User: The target is the PTS system IIAB component from Lacticaseibacillus paracasei.

Target sequence: MAIIIVGHGNMPDAAKFSIKMITGLEENIFAVSLTPDQGNEDLQRQLDEILTQNTETTRWLIFTDLLGGSPNNLVTTHMFQKSGVQIISGFNLPMLLSAVLNPNQSSDQLLKECKRGIKDVIKKLRTVDTDEE

Starting antibody Fv, numbered sequentially along each chain: VH: EVQLQESGPSLVKPSQTLSLTCSVTGDSITFLAISWIRKFPGNKLEYMGYIGFLGGTSYHPSLKSRISITRDTSKNQHYLQLSSVTTEDTATYYCANLARGYWGEGTLVTVSA VL: DIVLTQSPATLSVTPGDSVSLSCRASQSVGTSLHWYQQKSHESPRLLIKYASTSVSGIPSRFSGSGSGTDFTLSINSVETEDFGMYFCQQSRKSPLTFGGGTKLEIK

Predicted complex (target, then binder):
């Protein structure tokens, strides 16, 4: 199983770096970036390079930054018919860490882990005596 | 072992269409993403375009009106067509998988009346 | 288009010399720059990928460095088999482009 992080700017590379810093893991984690001077052809070439160099990988988990953004649309257009592919938009660091540490979980479980890490922290602290989580 | 081999006519007349075939033997997954590059007299290399792993194409803007890159996955073959050729299209033509660093042997095509 | 300028155009050396070949990009390519060798009557051979990453089967005397706009291919102790053309190629932005080449020849 391999992971591709796709998005605008340096965010995919930075996410890969943060994953390595926190978990020590970097194998089978790839970044595909769209910078201001690049277009769809550049994203497609990056994706094709990863697929060509990892021909033994049968399961791909792909994280995109924005639903409806150019990176998400390109990955969806080119990958949705390939077997063993899952595409999840709107990634955050909790989601990525959960995927790396628990590679066999379902997409529903992964999305649930994503939501558990998204809090209004001050509001949660102010209601700690009454929260039923 | 992956091998790439270009084939096609070595002589083409001006205004005709240059048609080349790239045959791939070995790893079929590797052959899905193929680039076409040509080397002019004087050792200048030009990237012409490619067909991606999933079938999308990308062409050099200067060639976009005259170039077509296609493939037949059942035959493990890729095709280059360059229309309306002139003597300036005389070059050695290569197919390659640039990500893996595999290049064909190249085929010289001369455009001459 | 990103223009890659290689210098010198020709480099004459004696086997055993160490040499450096330069490639300058007209705008930043990050580390998306690759080096090829092409000998007479042969296909290009990838030497270094992503500026400095070694390629399996390539002698360790070949090394690469640089990022952004300035890149160097170094050959430590040139051997007779190393004579030929050397090209840089960027993969940062379409269209992909090659440098004009440096000819490495025997003095």
């Amino acid at each position: 199983m391999a992971i591709i992080i796709v998005g605008h700017g340096n965010m995919p590379d930075a996410a890969k770096f943060s994953i390595k810093m926190i978990t020590g893991l970097e194998e089978n984690i790839f970044a595909v970036s769209l910078t201001p001077d690049q277009g769809n052809e550049d994203l497609q070439r990056q994706l094709d390079e990863i697929l060509t160099q990892n021909t033994e990988t049968t399961r791909w988990l792909i994280f995109t930054d924005l639903l409806g953004g150019s990176p998400n649309n390109l990955v969806t257009t080119h990958m949705f018919q390939k077997s063993g592919v899952q595409i999840i938009s709107g990634f955050n660091l909790p989601m990525l860490l959960s995927a790396v540490l628990n590679p066999n979980q379902s997409s529903d479980q992964l999305l649930k882990e994503c939501k558990r890490g998204i809090k209004d922290v001050i509001k949660k602290l102010r209601t700690v005596d009454t929260d039923e989580e | 072992e992956v091998q790439l081999q270009e084939s096609g006519p070595s002589l083409v007349k001006p205004s005709q269409t240059l048609s080349l075939t790239c045959s791939v033997t070995g790893d079929s997954i590797t052959f899905l993403a193929i680039s076409w590059i040509r080397k002019f007299p004087g050792n200048k290399l030009e990237y012409m375009g490619y067909i991606g792993f999933l079938g999308g194409t990308s062409y050099h803007p200067s060639l976009k009106s005259r170039i077509s890159i296609t493939r037949d996955t059942s035959k493990n073959q890729h095709y280059l067509q360059l229309s309306s050729v002139t003597t300036e299209d005389t070059a050695t033509y290569y197919c390659a998988n640039l990500a893996r660093g595999y290049w064909g042997e190249g085929t010289l095509v001369t455009v001459s009346a | 288009d990103i223009v890659l300028t290689q210098s010198p155009a020709t480099l004459s050396v004696t086997p055993g010399d160490s040499v450096s070949l330069s490639c300058r990009a007209s705008q930043s390519v990050g580390t998306s720059l690759h080096w090829y060798q092409q000998k007479s009557h042969e296909s290009p051979r990838l030497l270094i990928k992503y500026a400095s990453t070694s390629v399996s089967g390539i002698p360790s005397r070949f090394s690469g460095s640089g990022s952004g706009t300035d890149f160097t291919l170094s050959i430590n102790s040139v051997e007779t088999e190393d004579f030929g053309m050397y090209f840089c190629q960027q993969s940062r932005k379409s269209p992909l482009t090659f440098g004009g080449g440096t000819k490495l020849e025997i003095k």

All structures and binding outcomes here come from computation, not measurement.

Do heavy-chain L54F and light-chain K93F reduce affinity for the target?

Reply: Yes, predicted affinity decreases. Heavy-chain L54 in CDR-H2 rests against target L51, H78 and M79, and light-chain K93 in CDR-L3 against target D37. The variant has no reliable pose. Either rigid ring might fit poorly, but their effects can't be separated.

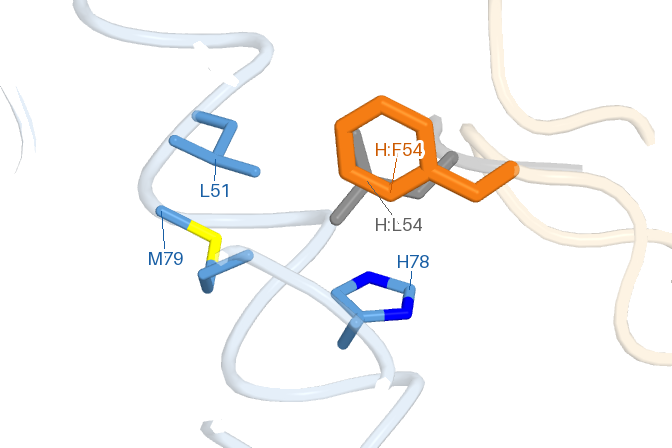
Heavy-chain L54F near target L51, H78 and M79, with the old side chain gray, the new one orange and target residues blue. Each close-up shows one of several predicted models, with close polar atoms joined by dashes; the discussion ignores those that don't recur across predictions.

User: True or false: the light-chain S91T variant binds less tightly than the template, our best design so far.

Reply: True, it is predicted to bind less tightly. In CDR-L3, S91 hydrogen-bonds to target R45 through its backbone. Threonine could do the same, so that contact doesn't explain the loss, and the variant's placement is uncertain.

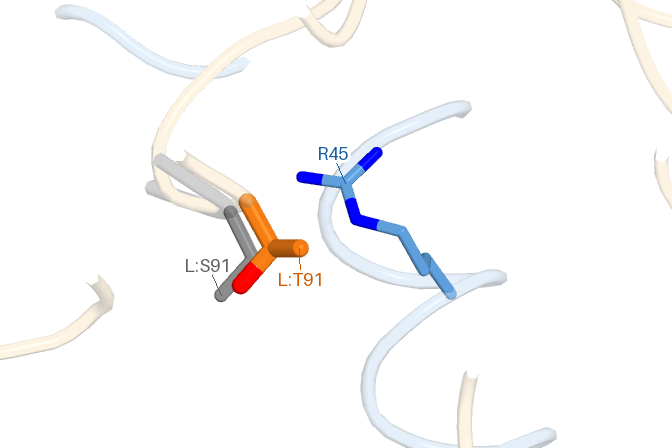
Light-chain S91T beside target R45.

User: Are heavy-chain R100G and light-chain S94P harmful or helpful to the complex?

Reply: Harmful, in the model. Heavy-chain R100 in CDR-H3 hydrogen-bonds to the backbone of target T52, and light-chain S94 in CDR-L3 to target D42 and R45. No dependable pose emerges. Glycine has no side chain, and proline lacks serine's hydroxyl and backbone NH, so either could be responsible.

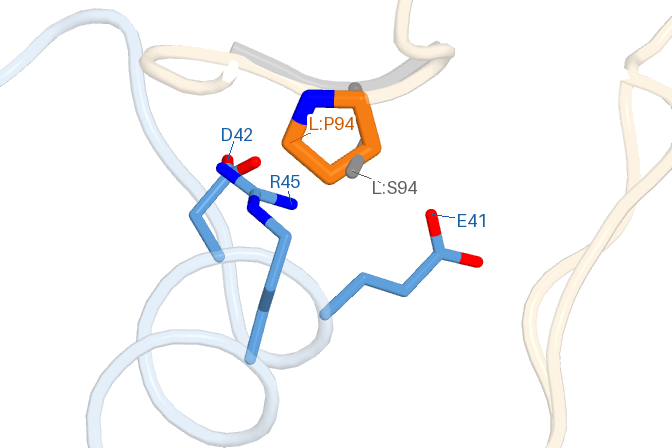
Light-chain S94P laid onto the template's pose, near target E41, D42 and R45.

User: Do heavy-chain F53L and G56N reduce affinity?

Reply: No, predicted affinity increases. In CDR-H2, L53 still lies against target D48 and L51, though it loses F53's contact with T52 and backbone bond to D48. Position 56 trades a backbone bond to target Q44 for a hydrogen bond to D48, a natural partner for asparagine's amide. Heavy-chain F31 also gains a backbone bond to target T52. Neither mutation can take sole credit, and both enter the template.

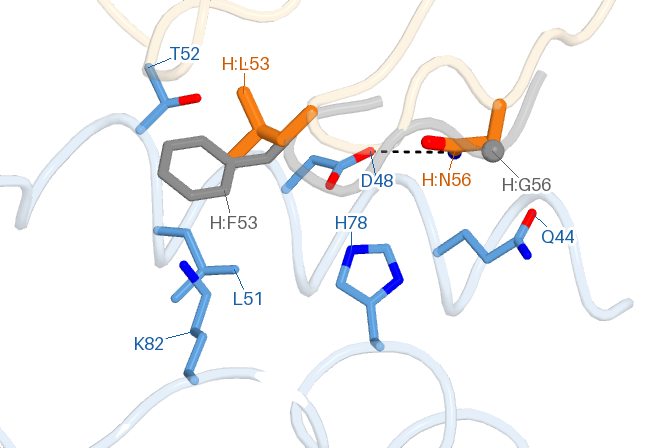
Heavy-chain F53L and G56N among target Q44, D48, L51, T52, H78 and K82.

User: True or false: heavy-chain Y50G weakens binding.

Reply: True, computed binding is far weaker. This CDR-H2 tyrosine leans on target R45 and hydrogen-bonds to D48. Glycine offers neither ring nor hydroxyl and probably leaves a gap; the model can't place the variant with confidence.

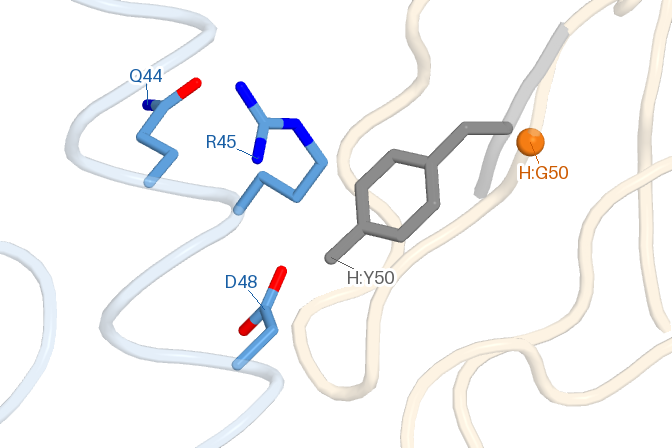
Heavy-chain Y50G laid onto the template's pose, near target Q44, R45 and D48.

User: Is light-chain R92Y harmful or helpful?

Reply: Helpful, the prediction says. In CDR-L3, R92 forms a salt bridge with target D37, a hydrogen bond to T35 and a backbone bond to Q38. Tyrosine keeps the T35 and Q38 bonds, hydrogen-bonds to D37, and lies against D37 and Q38. Covering this loop with a ring may outweigh an exposed charge pair. Y92 joins the template.

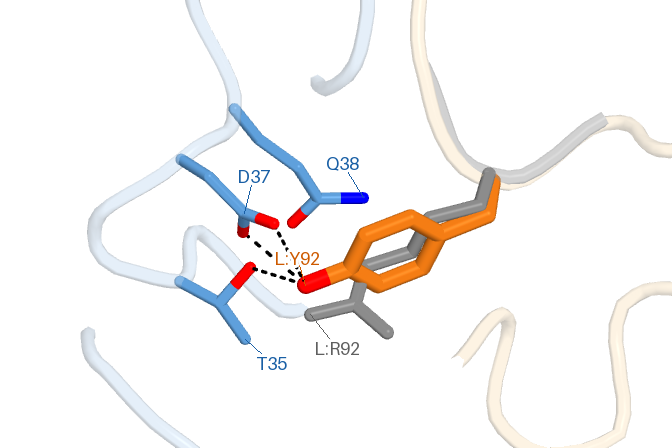
Light-chain R92Y with target T35, D37 and Q38.

User: Do heavy-chain G52D and light-chain Y50F reduce affinity?

Reply: Yes, predicted affinity falls sharply, and no trustworthy pose remains. Heavy-chain G52 in CDR-H2 only grazes target D48, so aspartate could bring crowding and repulsion. Light-chain Y50 in CDR-L2 hydrogen-bonds to target E49 with a hydroxyl that phenylalanine lacks. Both are plausible causes.

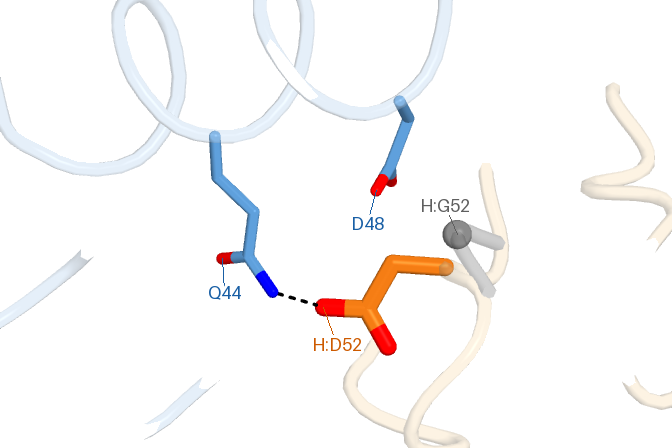
Heavy-chain G52D near target Q44 and D48.

User: True or false: heavy-chain R100L with light-chain Y92R loosens binding.

Reply: False; modelled binding is roughly equal. Heavy-chain L100 still touches target T52 but loses arginine's hydrogen bond, while light-chain R92 keeps only the backbone bond to target Q38. The contacts don't explain why this costs so little, given tyrosine's earlier gain, though leucine might compensate. The template stays.

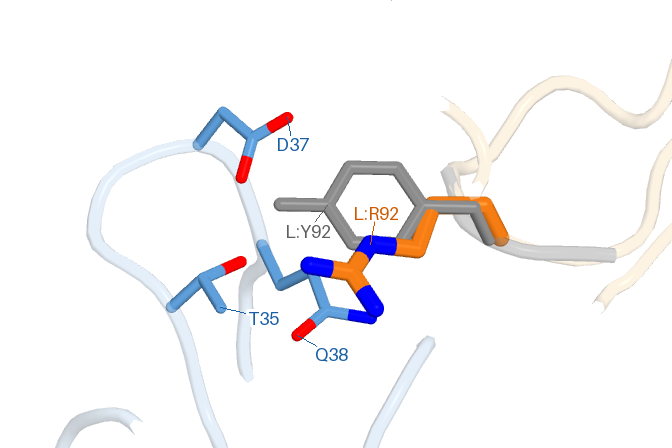
Light-chain Y92R with target T35, D37 and Q38.

User: Is heavy-chain I29V harmful or helpful?

Reply: Neither; it is predicted to be roughly neutral. Neither residue at this CDR-H1 position touches the target consistently here, so trimming a methyl group plausibly matters little. Nearby heavy-chain F31 loses contact with target T52 and T55 at no evident cost. I29 stays.

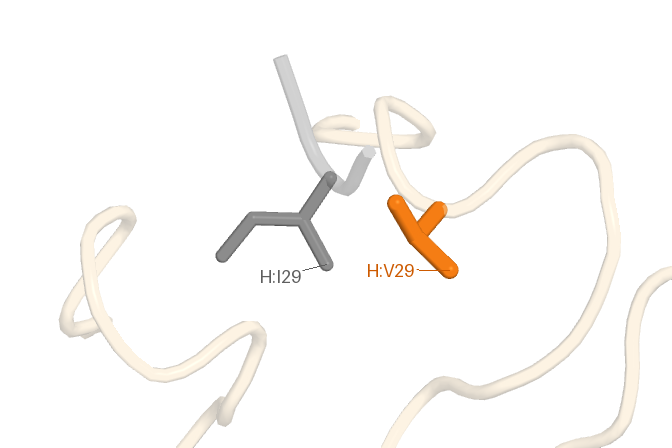
Heavy-chain I29V, with the old binder laid onto the new pose and no target residue close enough to draw.

User: Do heavy-chain A99G and light-chain Y92R reduce affinity?

Reply: Yes, expected affinity drops steeply. Heavy-chain A99 in CDR-H3 nestles against target E49 and Q53, with a backbone bond to Q53; glycine merely brushes Q53. Light-chain R92 leaves target T35 and D37 for N10 and D13. Since Y92R is tolerated alongside heavy-chain R100L, I suspect the lost methyl and a floppier loop, though A99G isn't tested alone.

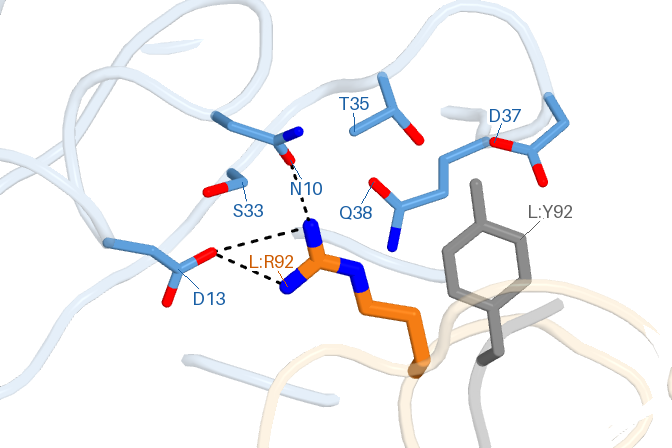
Light-chain Y92R among target N10, D13, S33, T35, D37 and Q38.

User: True or false: heavy-chain L32Q with light-chain S32R weakens binding.

Reply: False; the variant is predicted to bind more tightly. Light-chain S32 in CDR-L1 has no lasting target contact, whereas the long, positive arginine reaches target E49 for a salt bridge and lies along Q46, hydrogen-bonding to it. Heavy-chain Q32 in CDR-H1 loses leucine's faint contact with target T52. Light-chain Y50 also gains a bond to target Q53. Arginine looks the likelier cause, but the mutations come as a pair, and both enter the template.

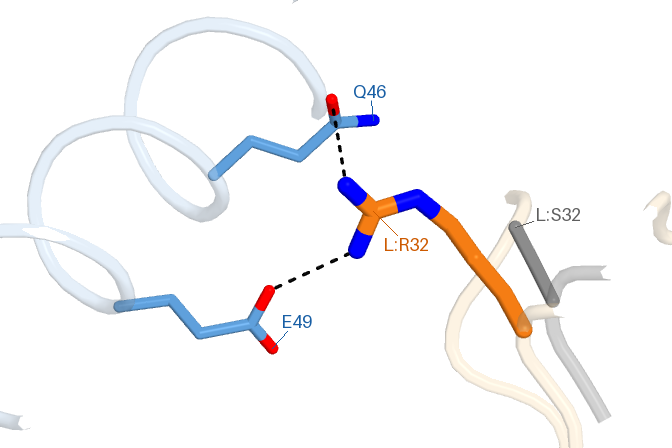
Light-chain S32R with target Q46 and E49.

User: On this template, is light-chain S91T harmful or helpful?

Reply: Neither; the computed effect is roughly neutral. Threonine preserves serine's backbone bond to target R45. The same mutation scores worse on the starting design, so its effect seems to depend on the surrounding residues. S91 stays.

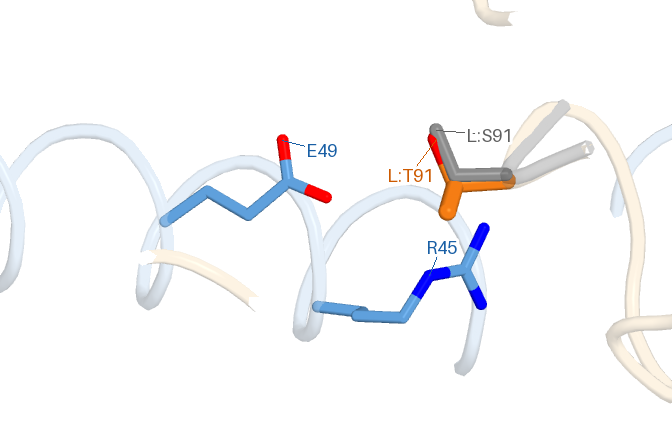
Light-chain S91T near target R45 and E49.

User: Do light-chain S54L and L96D reduce affinity?

Reply: Yes, predicted affinity decreases. Position 54 in CDR-L2 has no steady target contact either way. In CDR-L3, D96 replaces leucine's packing against target R45 with a salt bridge, while heavy-chain L53 loses a backbone bond to target D48. Shielding a charge from water may cost more than the bridge repays, though S54L could contribute.

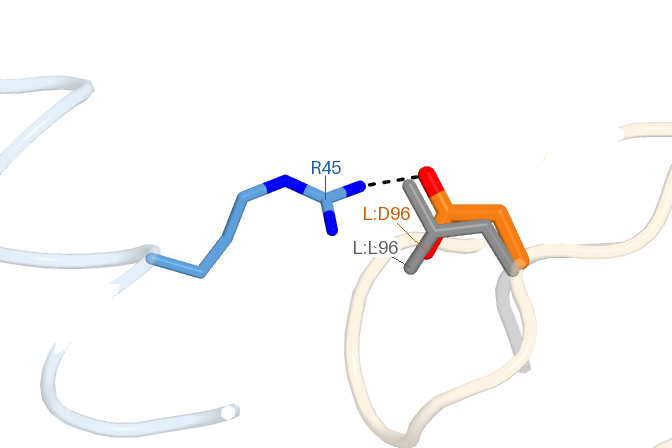
Light-chain L96D beside target R45.

User: True or false: light-chain S94R loosens binding.

Reply: True, modelled binding is much weaker, with no convincing pose. S94 tucks against target E41 and hydrogen-bonds to D42 through both backbone and side chain. Arginine's charge suits those acids, but it is probably too bulky and may be repelled by target R45.

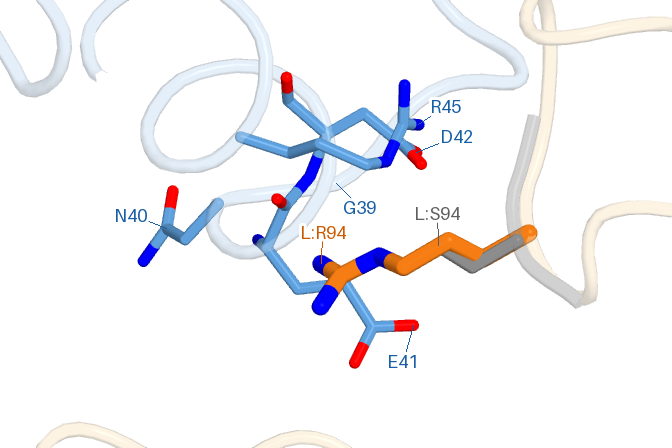
Light-chain S94R laid onto the template's pose, near target G39, N40, E41, D42 and R45.

User: Which design is best overall?

Reply: The template carrying heavy-chain L32Q, F53L and G56N with light-chain S32R and R92Y. It is predicted to bind far better than the start, with a confidently modelled interface.

Final sequence: VH: EVQLQESGPSLVKPSQTLSLTCSVTGDSITFQAISWIRKFPGNKLEYMGYIGLLGNTSYHPSLKSRISITRDTSKNQHYLQLSSVTTEDTATYYCANLARGYWGEGTLVTVSA VL: DIVLTQSPATLSVTPGDSVSLSCRASQSVGTRLHWYQQKSHESPRLLIKYASTSVSGIPSRFSGSGSGTDFTLSINSVETEDFGMYFCQQSYKSPLTFGGGTKLEIK

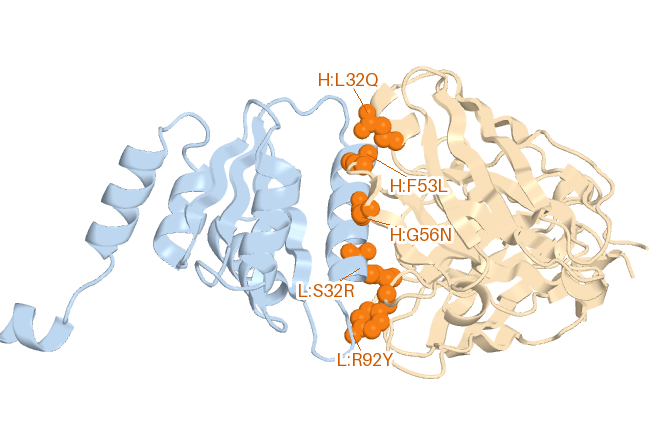
The final complex, target pale blue and binder pale orange, with side chains that differ from the start as orange spheres.

User: What does this target want from a binder?

Reply: The predictions favor covering its acid-rich helix from E41 to Q53 and the adjoining T35 to Q38 loop. The single-mutation steps give the firmest guidance: heavy-chain Y50 to cover target R45 and bond to D48, a small polar light-chain S94 at target D42, and light-chain Y92 on the loop.

Paired steps more tentatively favor a long, positive light-chain R32 and hydroxyl-bearing light-chain Y50 facing target E49. They also favor compact heavy-chain G52 and A99, leucines at heavy-chain 53 and 54 and light-chain 96, and heavy-chain N56, although its bond to target D48 isn't seen in the final model.

Avoid stripping heavy-chain Y50 or A99 to glycine, enlarging light-chain S94, or placing an acid beside target D48. Opposite charges alone don't ensure better predicted binding; the side chain also has to fit.